# Mutating a nanobody against archaeal RadB

The target, the archaeal DNA repair and recombination protein RadB: MDTRIGTGSDLFDELLAGGYEKDVITTVYGPAGSGKTNLCLMLMAAFSGKKTIVFIDTEGSFSLERLKQITPDYEAVMSKSIFFKPTNFEEQKEIFSKLKEVVEENIGLVILDSVAMLYRLEMGKSKDVYNVNKELGIQLSYLSEIARKKNIPVVVTNQVYSDFDNKDKVRMVGGDLLKYSSKCLIELQKVNGARTAILKKHRSLPDGKQIFFKIINEGIKKVEEKN

The starting nanobody (VHH): ELQLVESGGGLVQAGGSLTVSCAASGSTFSDYNVGWSRQAPGKERELVAEISKRGNTKYADTVKGRFTISRDNAKNTLYLQMNSLKPEDTAMYYCAADREAGWDLGGYGYWGQGTQVTVSG

A model of the two together, with the target as the first chain:
Amino acid sequence: MDTRIGTGSDLFDELLAGGYEKDVITTVYGPAGSGKTNLCLMLMAAFSGKKTIVFIDTEGSFSLERLKQITPDYEAVMSKSIFFKPTNFEEQKEIFSKLKEVVEENIGLVILDSVAMLYRLEMGKSKDVYNVNKELGIQLSYLSEIARKKNIPVVVTNQVYSDFDNKDKVRMVGGDLLKYSSKCLIELQKVNGARTAILKKHRSLPDGKQIFFKIINEGIKKVEEKN
Amino acid sequence: ELQLVESGGGLVQAGGSLTVSCAASGSTFSDYNVGWSRQAPGKERELVAEISKRGNTKYADTVKGRFTISRDNAKNTLYLQMNSLKPEDTAMYYCAADREAGWDLGGYGYWGQGTQVTVSG
């Protein structure tokens, strides 16, 4: 039984013992420029099934030109992809109301880049933070249900902020809600022109395993540990 | 689950003082970073003050020197002492908590319903 799909990178496949798990949410979090959107595009390019890719782009970071650099098969990728580009948290909520209909159309992969950006903005504007938090929880519950019910991977990206007591440590936007909704957590870091990916949570793999990489035109490539 | 209930809001004259409190229940309060935010009518919410589980504090520039955050882990209570109050401090004040929260509104997963502070000029 094949419980994983490839990430589009041999290096990330090694980190994850074959790739992203199909029946859970995987969260990839890190600062801007750490490679979050690149990993999403690499996954799209690597997705080999005939089923539909759902890509929810809150960041405005999707670039057809970047996808062309990653794969010569970009036309095929685009032809099986459905894009949503919400500009506020209410539009993101409406998309989740529509996911039931889209899931019935034989969906094979869901990508949300990023899950908490519009939530973070809404927290600043809303008079009712209880309902904003509740709504994010409902959306994460839908993602978990879709992943399990359809046995498909769900990959979300997330923003970070600095830890209160240790400025070298980062925390996810959404706090405990995101932390407990995802069964796999991958932290991306930027270090002197290179990137690190650290496995922070997984159902079957020990935490703390890490890899080092650079972003290149064709995706990413392995680098040795910084010394 | 952690529950947060604010109290102590009210009407106060400019230049006056007021302390608001936040009672925590349903979980181990000492495991949490906690803080206060506020939202004035028609304005975006802003973080006002935070105190970590280790006791380190941070304040918004607009309240430094006037507001003091403190916590009493034995009583499961968070406090905000507000001195030299200005009409601009009029807002709904919210208590917030998370085990891994920092100076970011999106980092808090637990919130109270708020207590109104009105500063008359």

Residues are numbered sequentially along each chain, not by an antibody scheme. All structures and effects on binding here were computed, so they are informed guesses rather than measurements.

The site on RadB included a largely helical stretch from Arg120 to Asn133, a strand and loop carrying Tyr161, Phe164 and Asp165, and a charged patch of Arg171, Asp176 and Lys179. The nanobody's framework met the helical stretch, CDR2 lay against the loop, and CDR3 reached all three regions.

## Trial 1: Lys58→Arg/Asp98→Ser

Carrying Lys58→Arg/Asp98→Ser, the binder was predicted to attach more firmly than the starting design, and it became the running best. In CDR2, Arg58 rested against target Phe164 as the lysine had. In CDR3, Asp98 had sat close to target Asp176, whereas the neutral serine only grazed it. Binder Asp104 and Leu105 gained packing against target Arg120, although binder Arg99 lost its salt bridge to target Asp176. Relief of charge repulsion seemed the likeliest explanation, but neither mutation was tested alone.

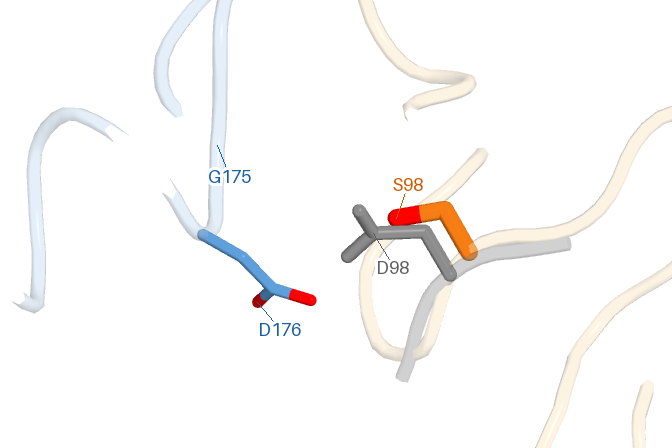
Asp98→Ser beside target Gly175 and Asp176, with the old side chain gray, the new one orange and target residues blue. Only one of the repeated predictions is pictured each time, with dashes for its possible hydrogen bonds; some don't hold up in repeat predictions, and the text doesn't count them.

## Trial 2: Ala101→Ile/Gly102→Trp

The Ala101→Ile/Gly102→Trp substitutions sharply reduced predicted affinity relative to the running best. Both small CDR3 residues had brushed target Tyr161 and Phe164, and the variant could not be placed reliably. The loop may have lacked room for so much bulk.

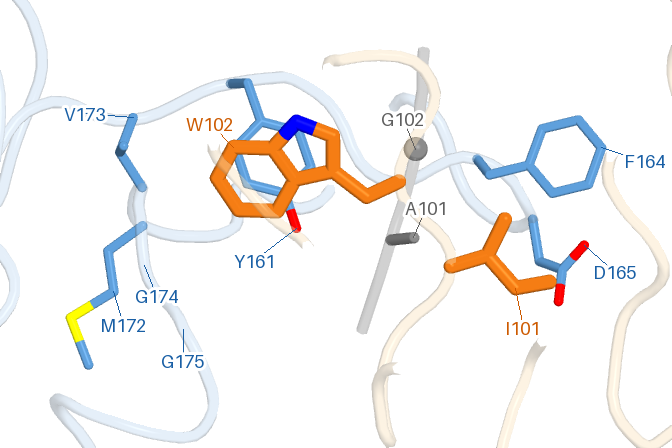
Ala101→Ile/Gly102→Trp near target Tyr161, Phe164 and Asp165.

## Trial 3: Glu100→Gln/Gly102→Tyr

With Glu100→Gln/Gly102→Tyr in place, the nanobody was expected to bind far worse. Its Glu100 had formed salt bridges with target Arg171 and Lys179, which neutral glutamine cannot reproduce. No dependable complex emerged, and either the lost charge or the ring replacing glycine could have been responsible.

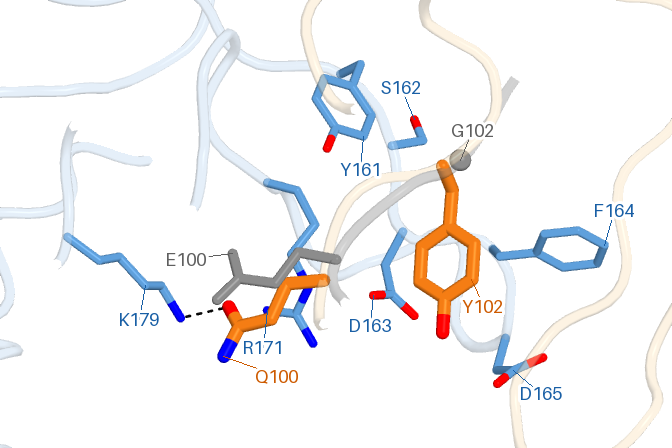
Glu100→Gln/Gly102→Tyr with target Tyr161, Phe164, Arg171 and Lys179.

## Trial 4: Asn56→Gly/Tyr108→Lys

The computed binding outlook for Asn56→Gly/Tyr108→Lys was strongly negative. In CDR2, Asn56 had hydrogen-bonded to target Asp165, while CDR3 Tyr108 had lightly touched target Tyr119, Met123 and Asn133. Glycine removed the amide and lysine brought charge toward a partly hydrophobic surface, but the variant's position was uncertain and the two effects were inseparable.

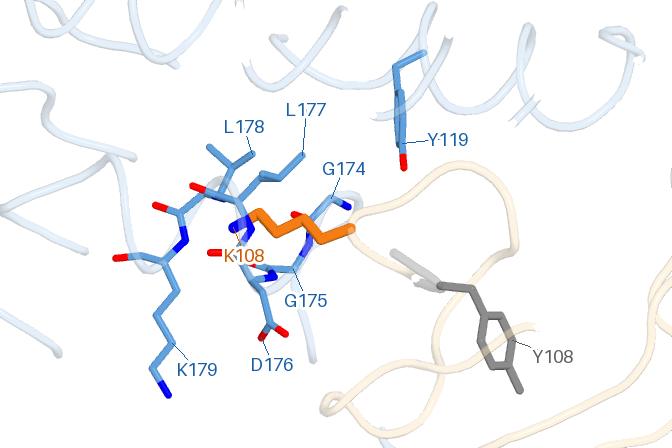
Tyr108→Lys laid onto the earlier design's pose, near target Tyr119 and Gly174 through Lys179.

## Trial 5: Gly102→Leu

Carrying Gly102→Leu alone, the binder was predicted to hold much less firmly. The glycine had only skimmed target Tyr161, Ser162 and Phe164, yet replacing it was enough to leave no convincing binding mode. Presumably the loop needed either its small size or the backbone angles that glycine allows.

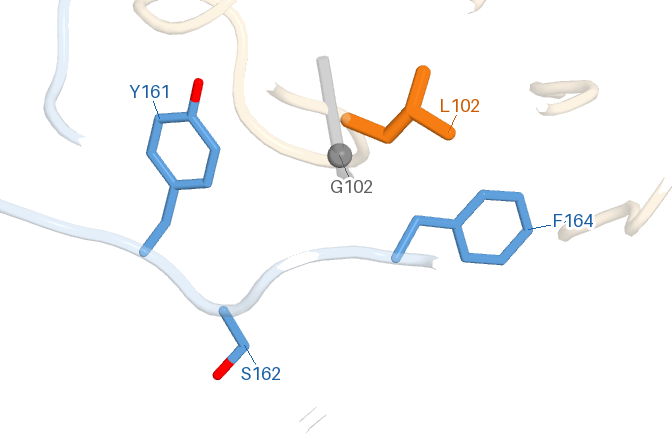
Gly102→Leu beside target Tyr161, Ser162 and Phe164.

## Trial 6: Glu50→Val/Leu105→Gln

The Glu50→Val/Leu105→Gln pair greatly lowered modelled affinity. Binder Glu50 had lain against target Phe164, and binder Leu105 against target Arg120. Valine might have fallen short of the ring, and glutamine might have suited arginine's aliphatic stem less well, but there was no trustworthy structure to check.

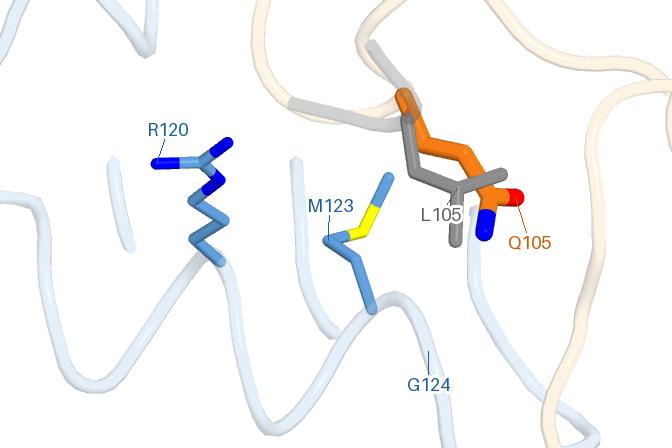
Leu105→Gln with target Arg120, Met123 and Gly124.

## Trial 7: Glu100→Ile/Leu105→Arg

With Glu100→Ile/Leu105→Arg in CDR3, predicted binding was far worse. Isoleucine removed the acidic partner of target Arg171 and Lys179, and arginine put a positive charge where leucine had met target Arg120. The complex was left ill-defined, plausibly because both mutations were poor matches for these basic residues.

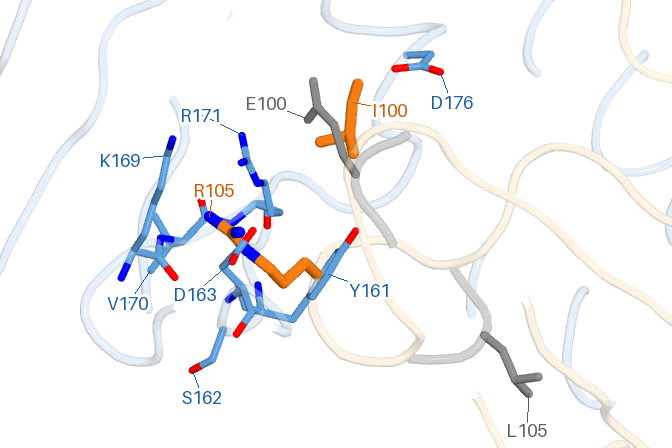
Glu100→Ile/Leu105→Arg laid onto the earlier design's pose, with target Tyr161, Arg171 and Asp176.

## Trial 8: Gly106→Glu

For Gly106→Glu, the predicted outlook was much poorer. This CDR3 glycine had made a main-chain hydrogen bond with the backbone of target Gly174. Such a close approach probably left little space for a side chain, and the variant found no reliable placement.

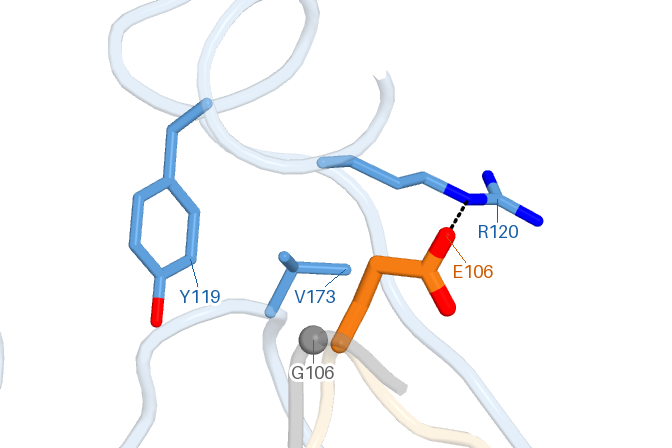
Gly106→Glu near target Tyr119, Arg120 and Val173.

## Trial 9: Ala101→Asn/Leu105→Gln

Carrying Ala101→Asn/Leu105→Gln, the binder was expected to attach far less firmly. Polar amides replaced two nonpolar side chains, one grazing target Tyr161 and Phe164 and the other leaning on target Arg120. No credible complex resulted. Both variants containing Gln105 had fared badly, which suggested that the leucine mattered without isolating it.

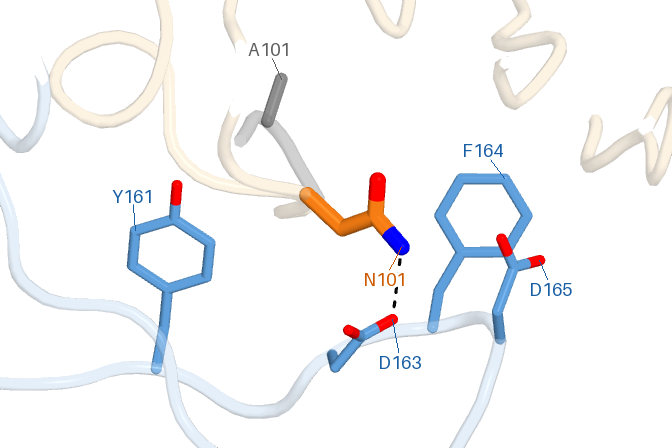
Ala101→Asn beside target Tyr161, Asp163, Phe164 and Asp165.

## Trial 10: Glu50→Met/Asp104→Lys

The Glu50→Met/Asp104→Lys substitutions cut computed affinity severely. Binder Asp104 had touched target Tyr161 and formed a salt bridge with target Arg120, so charge reversal was the obvious suspect. However, methionine also replaced a residue that had met target Phe164, and the variant's geometry was too uncertain to divide the blame.

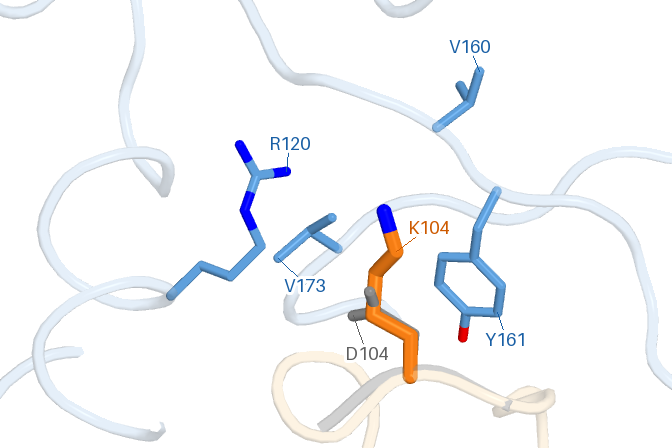
Asp104→Lys with target Arg120, Val160, Tyr161 and Val173.

## Trial 11: Gly102→Val/Gly106→Trp

With Gly102→Val/Gly106→Trp in place, the nanobody was predicted to bind much worse. One glycine had lain beside target Tyr161 and Phe164, and the other had bonded to the backbone of target Gly174. As with the single mutations at these positions, no clear binding mode survived, perhaps through crowding or loop strain.

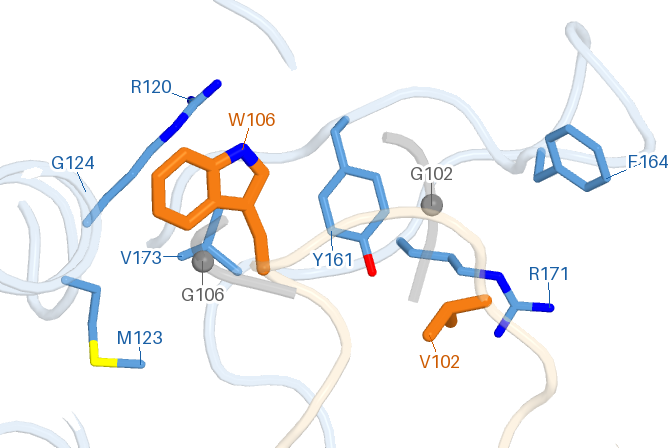
Gly102→Val/Gly106→Trp among target Arg120, Met123, Tyr161, Phe164 and Val173.

## Trial 12: Trp103→Gly

The computed outlook for Trp103→Gly was strongly positive, and this variant became the running best. The CDR3 tryptophan had made no consistent contact with RadB, whereas glycine lightly touched target Tyr161, Ser162 and Phe164. Binder Ala101 took over from Glu100 in making a backbone hydrogen bond to target Tyr161, and also settled against target Arg171. Trading a bulky ring for flexibility probably let the loop fit the surface better.

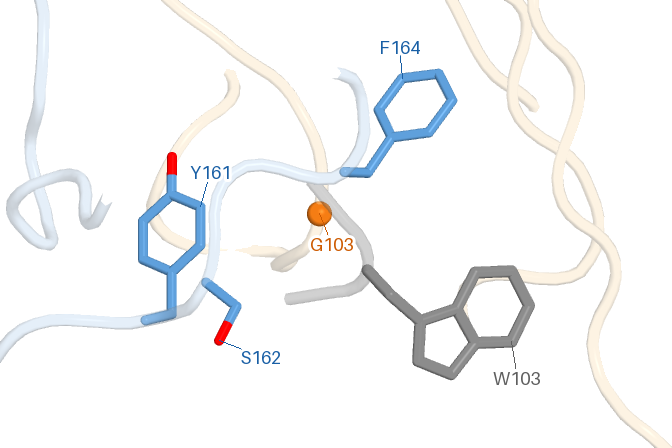
Trp103→Gly near target Tyr161, Ser162 and Phe164.

## Trial 13: Arg58→Lys/Gly107→Leu

Carrying Arg58→Lys/Gly107→Leu, the binder was predicted to attach much less firmly than the new running best. The restored lysine still met target Phe164. In CDR3, Leu107 pressed against target Tyr161 and Arg171, where glycine had only grazed the tyrosine, but binder Ala101 lost its hydrogen bond to that tyrosine. Leucine may have unseated the loop, although a cost from the reversion could not be excluded.

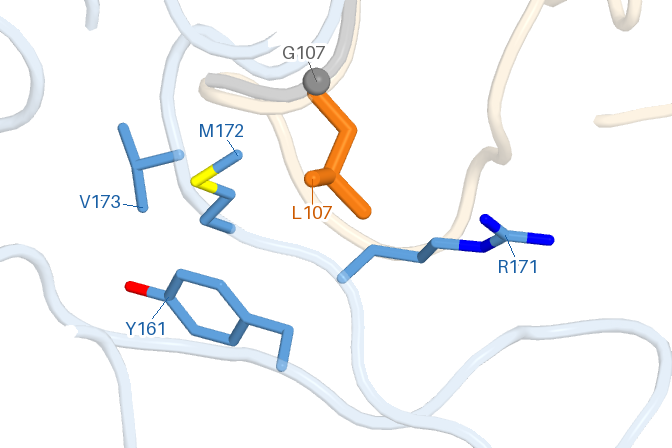
Gly107→Leu with target Tyr161, Arg171, Met172 and Val173.

## Trial 14: Ala101→Val/Gly102→Ser

The Ala101→Val/Gly102→Ser substitutions reduced predicted affinity. Valine gave up alanine's contacts with target Tyr161 and Arg171 and lay instead against target Asp163, Phe164 and Asp165, while serine kept only glancing contacts. Binder Asn56 and Arg99 gained packing against target Asp165 and Asp176, respectively, which apparently did not repay the rearrangement.

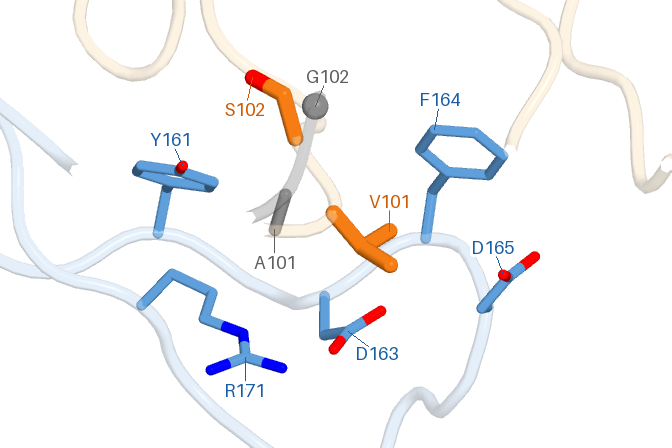
Ala101→Val/Gly102→Ser with target Tyr161, Asp163, Phe164, Asp165 and Arg171.

## Trial 15: Gly102→Leu

With Gly102→Leu in place, now next to binder Gly103, modelled binding was again far worse. This time leucine rested on target Phe164, which glycine had merely brushed, and binder Arg99 gained a hydrogen bond to target Tyr180. These contacts did not explain the loss; a backbone preference for glycine remained plausible.

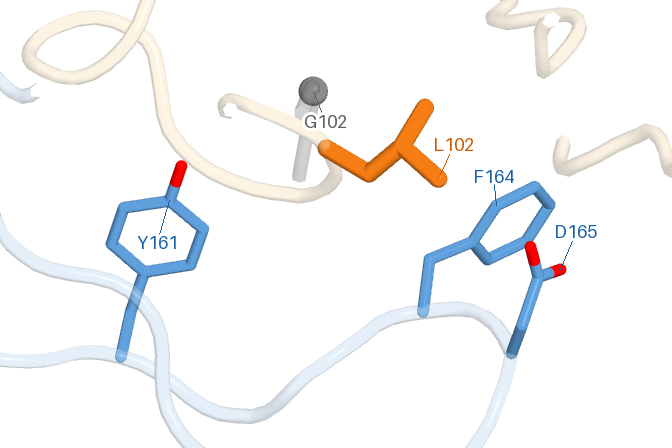
Gly102→Leu beside target Tyr161, Phe164 and Asp165.

## Trial 16: Glu50→Asp

For Glu50→Asp, the predicted outlook was strongly negative. Aspartate kept the charge but shortened the CDR2 side chain that had met target Phe164, and the binder could no longer be placed with confidence. Since valine and methionine had also fared badly, albeit in pairs, both reach and the carboxylate may have mattered.

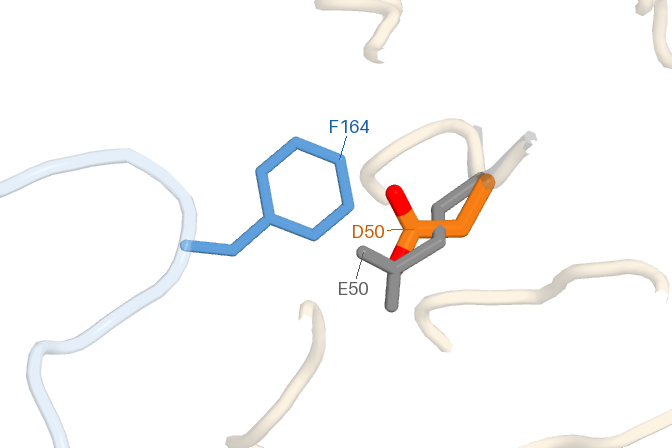
Glu50→Asp next to target Phe164.

## Trial 17: Ser52→Asn/Gly109→Leu

Carrying Ser52→Asn/Gly109→Leu, the binder was predicted to attach more firmly, and both mutations were kept. In CDR2, Asn52 preserved serine's hydrogen bond to target Asp165 but not its packing against target Phe164. In CDR3, Leu109 retained the backbone bond to target Asn133 and added packing against target Asn133, Asp176 and Leu177.

Binder Gly102 and Tyr108 gained backbone hydrogen bonds to target Tyr161 and Asn133, respectively, while framework Arg45 lost its bond to the backbone of target Met123. Leucine plausibly covered surface that glycine had left open, though its contribution was not isolated.

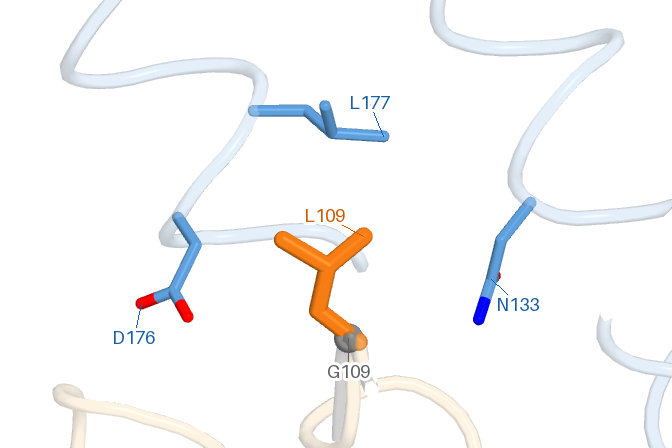
Gly109→Leu with target Asn133, Asp176 and Leu177.

## The final design and what RadB wants

The best design overall carried Ser52→Asn/Lys58→Arg/Asp98→Ser/Trp103→Gly/Gly109→Leu. It was predicted to bind far better than the start, with a confidently modelled interface.

Its sequence: ELQLVESGGGLVQAGGSLTVSCAASGSTFSDYNVGWSRQAPGKERELVAEINKRGNTRYADTVKGRFTISRDNAKNTLYLQMNSLKPEDTAMYYCAASREAGGDLGGYLYWGQGTQVTVSG

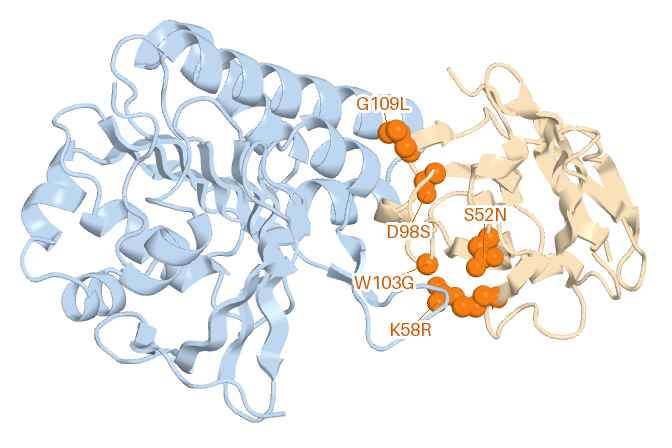
The final complex, with RadB pale blue, the nanobody pale orange and side chains that differ from the start as orange spheres.

The predictions favored a CDR3 that matched the target's charges: acidic Glu100 for target Arg171 and Lys179, acidic Asp104 and nonpolar Leu105 for target Arg120, and neutral Ser98 near target Asp176. They also favored small residues along that loop, namely Ala101 and glycines at 102, 103, 106 and 107, with the clearest evidence at 102, 103 and 106. Added hydrophobic bulk was accommodated at binder position 109, against target Leu177.

In CDR2, the favored arrangement set the long side chains of Glu50 and Arg58 against target Phe164, with Asn52 and Asn56 hydrogen-bonding to target Asp165. Framework Gln39, Glu44, Arg45 and Trp111 met the helical stretch but were never varied.

On these predictions, the things to avoid were removing or reversing the binder's salt-bridging charges, shortening its Glu50, and enlarging the small CDR3 residues beside target Tyr161 and Gly174, even where a larger side chain offered new contacts.